# Side-chain preferences of a nanobody against a nuclear transport factor 2 family protein

The target was a bacterial nuclear transport factor 2 family protein.

Target sequence: MTHSLLVPVFAASVLLASCSSTNVAPSPDPRAELLALHEEAMRAHRESSADLLLRADAPDYVSANRGQITQPSLDVRRERFRQYLGTTRFSEYIDVVPPIVRVSDDGSLGWVIVQVRATGVQTTQEGGSKPLAFESAWIELYERREGSWYRIGNVSNFRP

Starting nanobody, numbered sequentially rather than by an antibody scheme: QVQLQESGGGLVQAGGSLRLSCAASGTTIDDFNVGWYRQAPGKEREFVATIWFTGVTLYADSVKGRFTISRDNAKNTVYLQMNSLKPEDTAVYYCAVGDIPFFDYFYWGQGTQVTVSS

The predicted pose of the binder on its target:
């Protein structure tokens, strides 16, 4: 009769840490919240969902790109992204480096700096497809309003 | 300094055709999306067509089947072929250059007038 008793040495330390962390509902880490919003936007691209992509956008959103300031309305942005994502299927939409997430000392402002590589196809009006590939880097700006994070603007660089 | 210059507008009878050109200088358009927008008197500027740097085209429902956007990167120029023109197509037509992922248009031309008489 072979009796083998394996006791995991790390189980006791895991239980103590887990009980302390699990039984207390800690305040969300604002950096983790902003990273989750970035991951949601990445997933929205892969799922071709303009509504999911723009879910956290403020109505006063402002872009700065190539020496220009633009402030299209949320309705205009939604229509543009529906057209874009409606013709596009991504096979790759990834962060090429870990996102850089920063939050102000009082937790009211944040920014996420990313570099994204995208690969996919676009559907032509003739029913064919064309390859799409690009890299882009940007800073997305966030403001906490009434307990929620809103995207309030971006500064971006695009390299097709 | 980036400049966009539209040309090819004018007066045309309903059912006629025009070809608009948008010639770019100060940058190449190879890596950009280029769009056409129009503004009628007393109305907001509205989307007409865009051509992506990939060559993919998108059209407003009101012009689909009548207008064709194309690009000639060697000439640094984008065209809008407008067929079966209607009086409702009367507007100033602007070309615009933008990119993704934010789909912003950050260079605009001065515009060219298109007038369609009945």
């Amino acid at each position: 009769m072979t009796h083998s008793l394996l006791v995991p040495v790390f189980a006791a330390s895991v239980l103590l840490a887990s009980c302390s962390s699990t039984n207390v509902a800690p305040s969300p880490d604002p950096r983790a919240e902003l990273l989750a919003l970035h991951e949601e936007a990445m997933r929205a691209h892969r799922e071709s969902s303009a509504d999911l992509l723009l879910r956290a956008d403020a109505p006063d959103y402002v872009s700065a790109n190539r020496g220009q300031i633009t402030q299209p309305s949320l309705d205009v942005r939604r229509e543009r992204f529906r057209q874009y994502l409606g013709t596009t299927r991504f096979s790759e939409y990834i962060d090429v480096v870990p996102p850089i997430v920063r939050v102000s000392d009082d937790g009211s402002l944040g920014w996420v700096i990313v570099q994204v590589r995208a690969t996919g196809v676009q559907t032509t009006q003739e029913g064919g497809s064309k390859p799409l590939a690009f890299e882009s880097a940007w800073i997305e700006l966030y403001e906490r309003r009434e307990g929620s994070w809103y995207r309030i603007g971006n500064v971006s660089n695009f390299r097709p | 300094q980036v400049q966009l210059q539209e040309s090819g507008g004018g007066l045309v009878q309903a059912g006629g055709s025009l070809r608009l050109s948008c010639a770019a200088s100060g940058t190449t358009i190879d890596d950009f999306n280029v769009g056409w927008y129009r503004q009628a008197p007393g109305k907001e500027r509205e989307f007409v067509a865009t051509i992506w740097f990939t060559g993919v085209t998108l059209y407003a429902d009101s012009v689909k089947g009548r207008f064709t956007i194309s690009r000639d990167n060697a000439k640094n120029t984008v065209y809008l072929q407008m067929n079966s023109l209607k009086p409702e197509d009367t507007a100033v037509y602007y070309c615009a250059v933008g990119d993704i992922p934010f789909f912003d248009y950050f260079y605009w031309g001065q515009g060219t007038q298109v007038t369609v008489s009945s």

All structures and outcomes described here were predicted computationally, and none was tested by experiment.

## CDR3 and the surface beneath it

The first variant, Y107W, enlarged the binder's Tyr107, a CDR3 residue that only grazed the target's Arg66 and Gln68. The swap was expected to help, and this design became the current lead. Trp107 lay against Arg66, probably because the broad indole offered the arginine more surface to rest on. The gain came although the binder's Asp99 lost a salt bridge to Arg66 and its Pro101 lost contact with target Ser136.

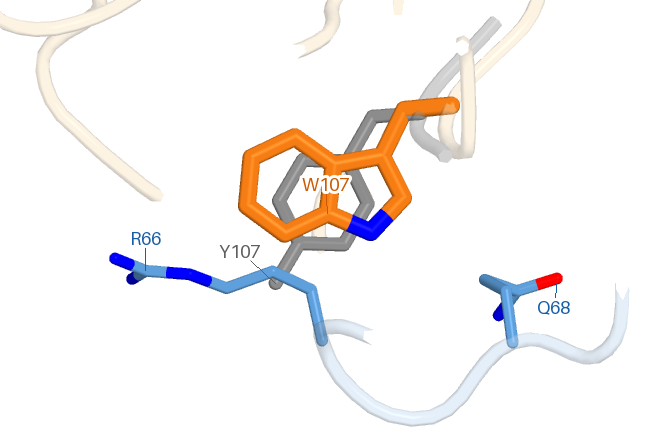
Y107W beside target Arg66 and Gln68, with the old side chain in gray, the new one in orange and target residues in blue. These views use one predicted model apiece and draw its polar contacts as dashes; the text follows the consensus of the predictions, so the two can differ.

P101Y replaced the binder's Pro101, which in the current lead sat against the target's Trp138 and Phe158. This change was expected to hurt badly, so proline stayed. Tyr101 reached target Phe134, Ser136 and Phe158 and hydrogen-bonded to the backbone of Glu135, but it no longer met Trp138. The new contacts may not have made up for losing a compact, rigid residue that both shaped the loop and fitted the tryptophan.

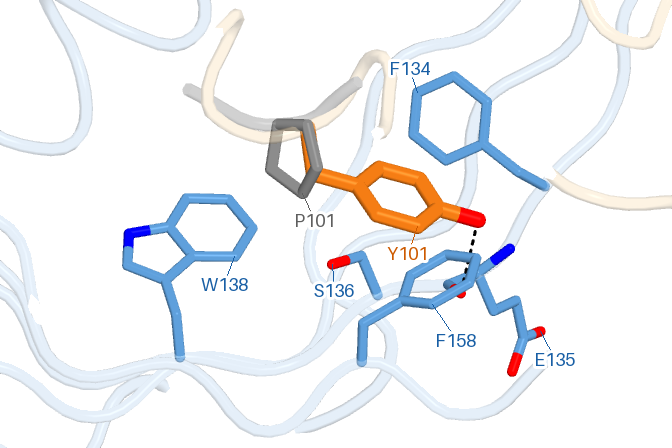
P101Y among target Phe134, Glu135, Ser136, Trp138 and Phe158.

With W107E, an acid took the place of the binder tryptophan resting on target Arg66. The predictions indicated that it would hurt severely, and Trp107 was retained. Glu107 did not pair with the arginine and merely brushed target Gln68. The binder's Asp99 regained its salt bridge to Arg66, while its Phe106 lost contact with target Asn65. Position 107 thus seemed to need a broad surface more than a complementary charge.

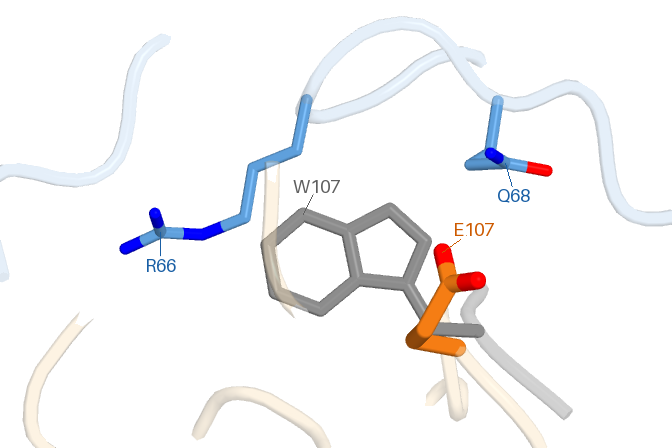
W107E with target Arg66 and Gln68.

Y105F removed the hydroxyl from the binder's Tyr105, which leaned on Arg80 in a target helix. It was expected to hurt and was not adopted. Phe105 still touched Arg80, and the binder's Trp107 even gained a hydrogen bond to the backbone of target Arg66, so the contacts did not explain the preference for tyrosine.

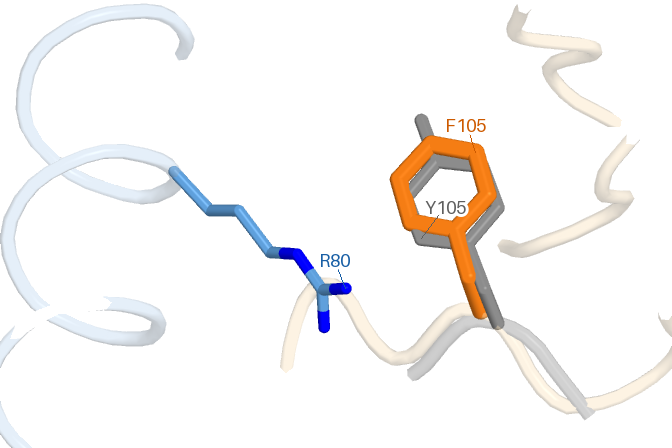
Y105F next to target Arg80.

The binder's Asp99 hydrogen-bonded to target Asn65 and touched Phe158, and D99K reversed its charge. The reversal was expected to hurt, leaving the current lead unchanged. The nanobody shifted on the target, with Lys99 now against target Leu132 and Phe134. The binder's Phe53 found new partners, but its Asp31 and Phe32 lost their contacts and its Thr54 lost a hydrogen bond to target Gln122. A long, positive side chain near target Arg66 plausibly unsettled the original arrangement.

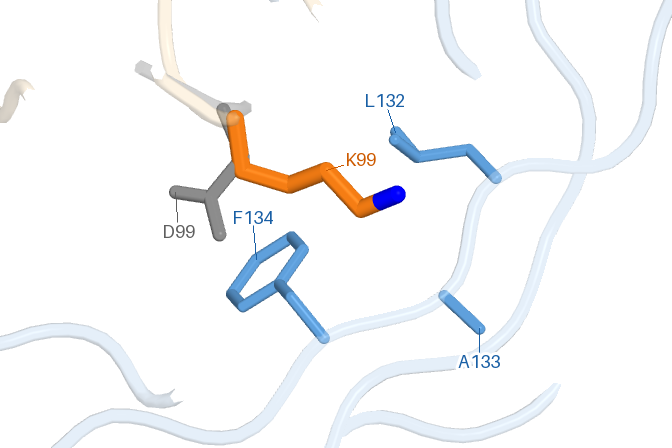
D99K near target Leu132, Ala133 and Phe134, with the old binder overlaid on the new pose.

## Aromatic residues facing target Tyr84 and Arg66

In CDR2, W52Y altered a tryptophan that contacted the target's Gln83, Tyr84 and Gln122. Tyrosine was expected to help, and it joined Trp107 in the current lead. Tyr52 gave up Gln83, kept the other partners and added a hydrogen bond to the backbone of Tyr84. Elsewhere, the binder's Phe102 gained contact with target Glu140. Either the smaller ring or the new bond could have been responsible, and this variant alone could not separate them.

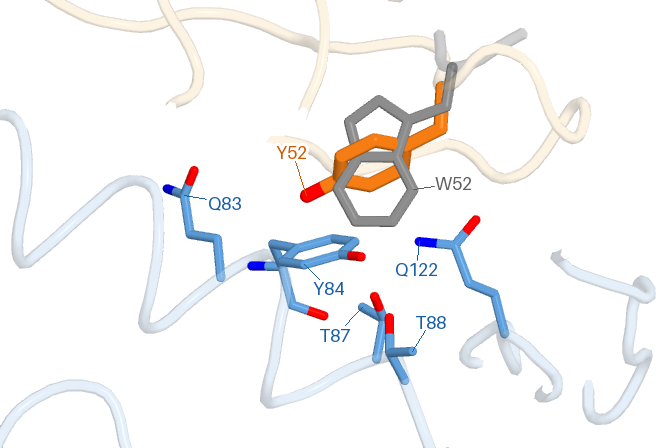
W52Y with target Gln83, Tyr84, Thr87, Thr88 and Gln122.

F32D put a carboxylate in CDR1, where the binder's Phe32 had rested on target Arg66. It was expected to make little difference, and phenylalanine remained. Asp32 formed a salt bridge with the same arginine, suggesting that a ring contact had been traded for a charge pair of similar worth.

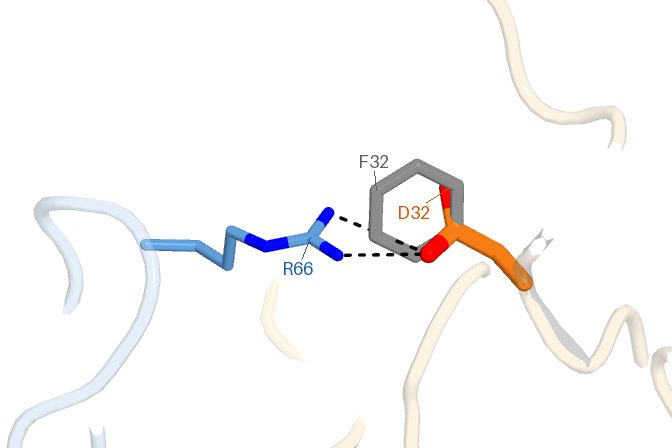
F32D beside target Arg66.

F103M changed a CDR3 phenylalanine that lay against target Arg80, Phe81 and Tyr84 and whose backbone hydrogen-bonded to Arg80. The swap was expected to help and was carried forward with Tyr52 and Trp107. Met103 preserved all of those contacts, so its flexible, nonpolar chain may simply have fitted the helix better than a rigid ring. Nearby changes could also have contributed: the binder's Asp104 switched a hydrogen bond from target Thr70 to Asn65, and its Trp107 gained contact with target Gln68.

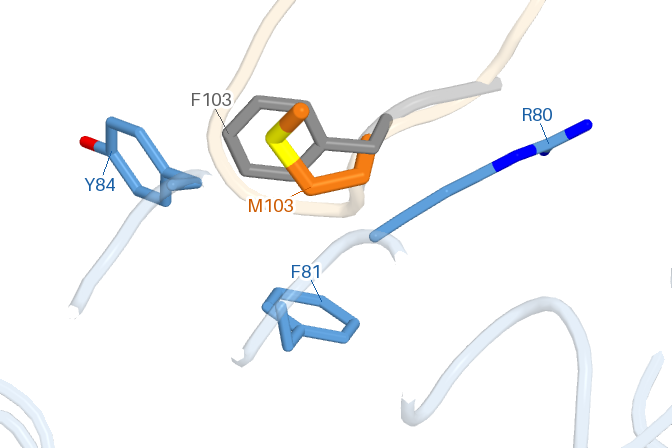
F103M against target Arg80, Phe81 and Tyr84.

## The CDR2 side of the interface

Y59L substituted the binder's Tyr59, which hydrogen-bonded through its backbone to target Gln125. Leucine was expected neither to help nor to hurt, and was not kept. Leu59 touched target Glu126 in place of that bond, which implied that neither the ring nor the bond was critical.

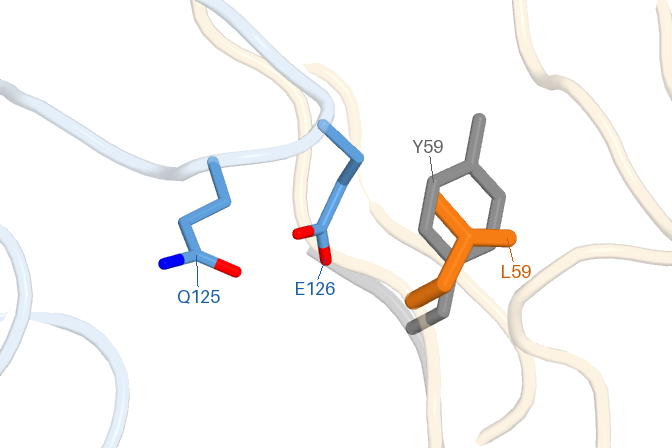
Y59L near target Gln125 and Glu126.

Y52F took the hydroxyl off the binder's Tyr52, which contacted target Tyr84 and Gln122 and bonded to the Tyr84 backbone. The predicted outcome was essentially unchanged, and the current lead kept tyrosine. Phe52 held both ring contacts without the hydrogen bond. The earlier advantage over tryptophan therefore probably came from the size or shape of the ring.

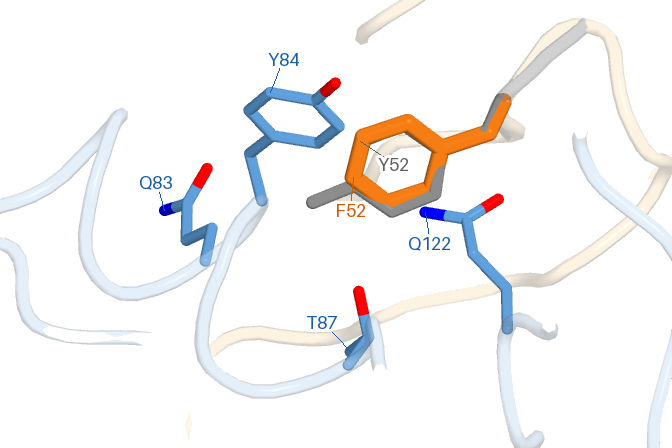
Y52F with target Gln83, Tyr84, Thr87 and Gln122.

The neighboring binder residue, Phe53, covered a nonpolar patch formed by target Leu132, Phe158 and Pro160, and F53L made it smaller. No appreciable effect was expected, so Phe53 stayed. Leu53 only skimmed Leu132 and Phe158, but the binder's Ile100 picked up Leu132 and its Val56 reached target Thr123. These adjustments may have offset the lost surface.

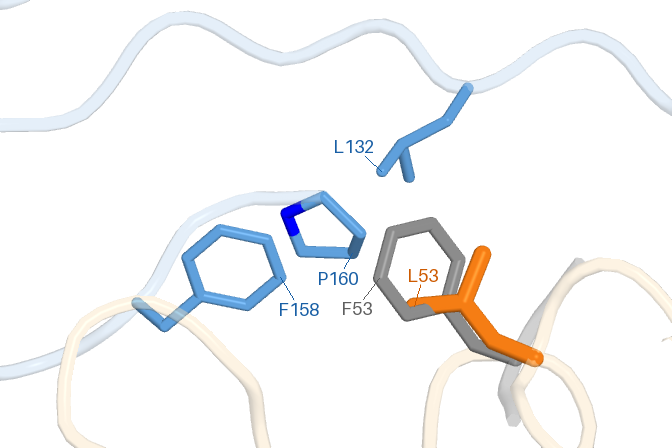
F53L beside target Leu132, Phe158 and Pro160.

## The middle of CDR3

I100L moved the branch point of the binder's Ile100, which sat among the target's Tyr84, Phe134 and Phe158. The variant was predicted to fare about as well as the current lead and did not replace it. Leu100 met the same rings, and the salt bridge from binder Asp99 to target Arg66 returned. This aromatic cluster apparently accepted either aliphatic shape.

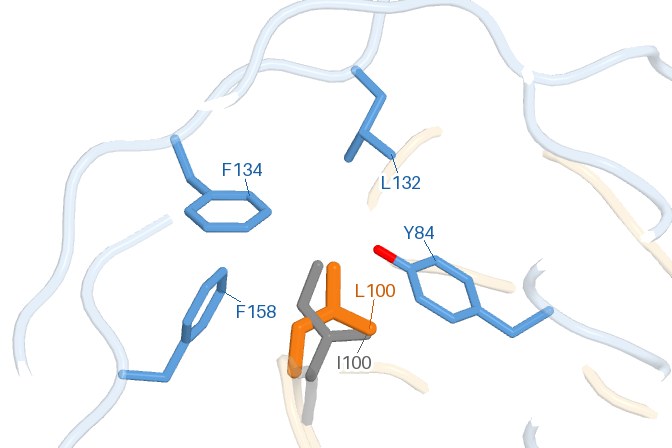
I100L among target Tyr84, Leu132, Phe134 and Phe158.

D104L exchanged the binder's Asp104, hydrogen-bonded to target Ser63 and Asn65, for a nonpolar residue of similar size. This was expected to hurt greatly, and aspartate was retained. The variant could not be placed reliably on the target, so its contacts were unknown. A likely cause was that leucine's side chain could not satisfy the polar groups that the carboxylate had engaged.

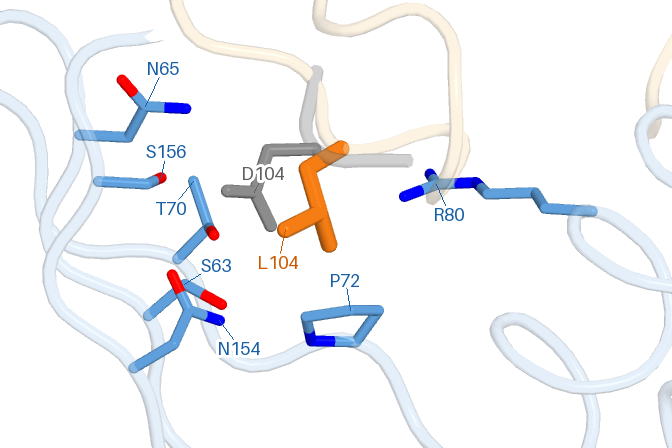
D104L overlaid on the earlier design's pose, with target residues including Ser63, Asn65, Thr70 and Arg80.

## Around target Gln122 and Gln125

Y59D placed an acid at the binder position whose backbone bonded to target Gln125. The expected effect was neutral, and Tyr59 stayed. Asp59 made only glancing contact with Gln125, while the binder's Thr57 formed a hydrogen bond to it, perhaps in compensation. With tyrosine, leucine and aspartate faring alike, this side chain seemed to matter little.

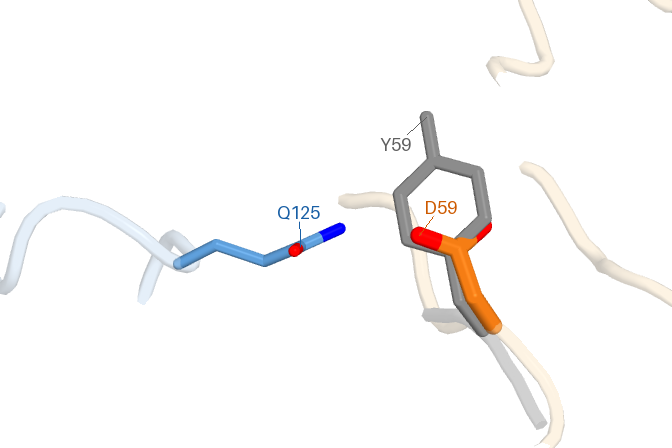
Y59D next to target Gln125.

L58R introduced a long, charged side chain where the binder's Leu58 touched target Gln83 and Gln125. Arginine was expected to hurt by a wide margin and was discarded. No dependable model of the complex emerged, leaving no contacts to interpret. The space between the glutamines may have been unable to accommodate the extra length or charge.

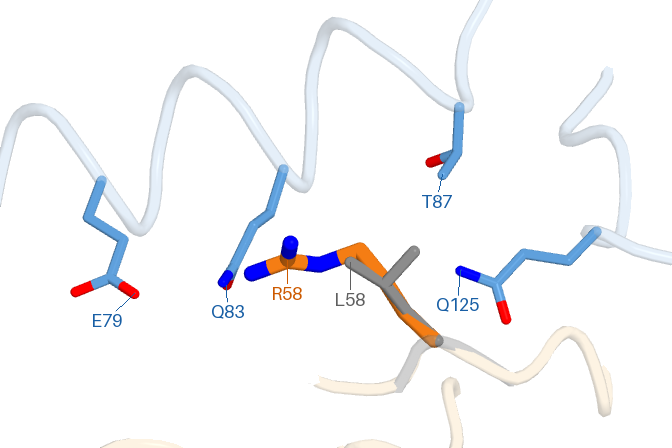
L58R superimposed on the earlier design's pose, with target Glu79, Gln83, Thr87 and Gln125.

V56L lengthened the binder's Val56, which lay against target Gln122, Thr124 and Lys130. The prediction hardly moved, and valine was kept. Leu56 added target Thr87 and Thr123 to those partners, while the binder's Tyr52 lost its hydrogen bond to target Tyr84. Touching more of this largely polar surface appeared to bring no net benefit.

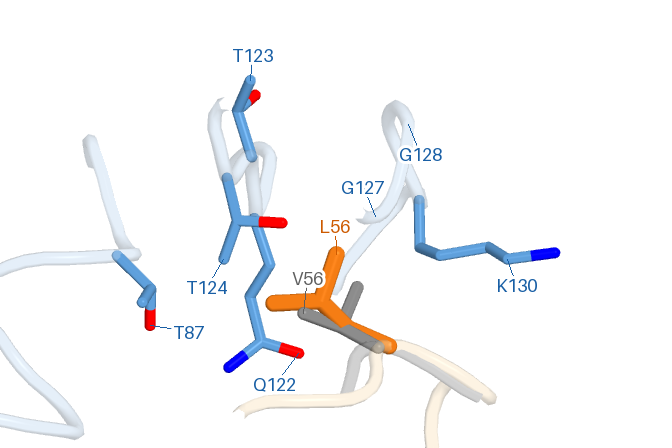
V56L with target residues including Thr87, Gln122, Thr123, Thr124 and Lys130.

## The patch at target Arg66 and Gln68

W107S put a small polar residue in place of the binder's Trp107, which by then covered both Arg66 and Gln68 of the target. Serine was expected to hurt substantially, so the current lead stood. Ser107 had no consistent contact with the target. The binder's Asp104 also lost its bond to target Asn65, and its Phe53 parted from target Phe158 and Pro160. As with glutamate, the binder's Asp99 regained its salt bridge without rescuing the design, which again pointed to the value of a large ring here.

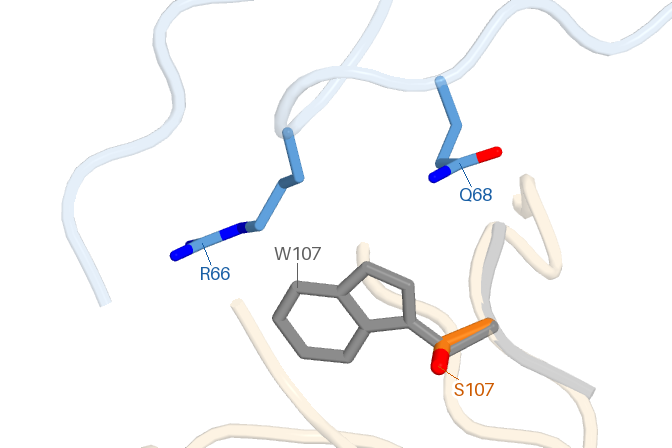
W107S with target Arg66 and Gln68.

## The interface as a whole

The best design was W52Y+F103M+W107 in place of the starting tyrosine, that is, the three swaps W52Y+F103M+Y107W. Together they were expected to help greatly relative to the starting nanobody, and the interface was predicted with confidence.

Final sequence: QVQLQESGGGLVQAGGSLRLSCAASGTTIDDFNVGWYRQAPGKEREFVATIYFTGVTLYADSVKGRFTISRDNAKNTVYLQMNSLKPEDTAVYYCAVGDIPFMDYFWWGQGTQVTVSS

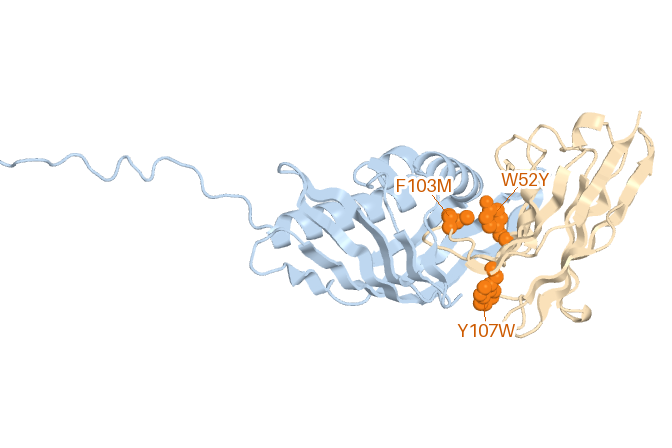
The final complex, with the target in pale blue, the binder in pale orange and the side chains that differ from the start as orange spheres.

The predictions placed most of the target's demands on CDR3. They favored tryptophan at binder position 107 over target Arg66 and Gln68, methionine at 103 against the helix, proline at 101 beside target Trp138, and tyrosine rather than phenylalanine at 105. They also favored the hydrogen-bonding aspartates at 99 and 104, facing target Asn65 and, for Asp104, Ser63. Position 100 accepted isoleucine or leucine. The binder's Phe102 and Phe106 made broad contacts but were never varied.

In CDR2, the predictions favored a single aromatic ring at 52 and leucine over arginine at 58, whereas 53, 56 and 59, like 32 in CDR1, tolerated the swaps tried. Added contacts or salt bridges did not in themselves signal improvement. On this computed evidence, the changes to avoid were a small or acidic residue at 107, a bulky ring at 101, a nonpolar residue at 104, loss of the hydroxyl at 105, and a long, positively charged side chain at 58 or 99.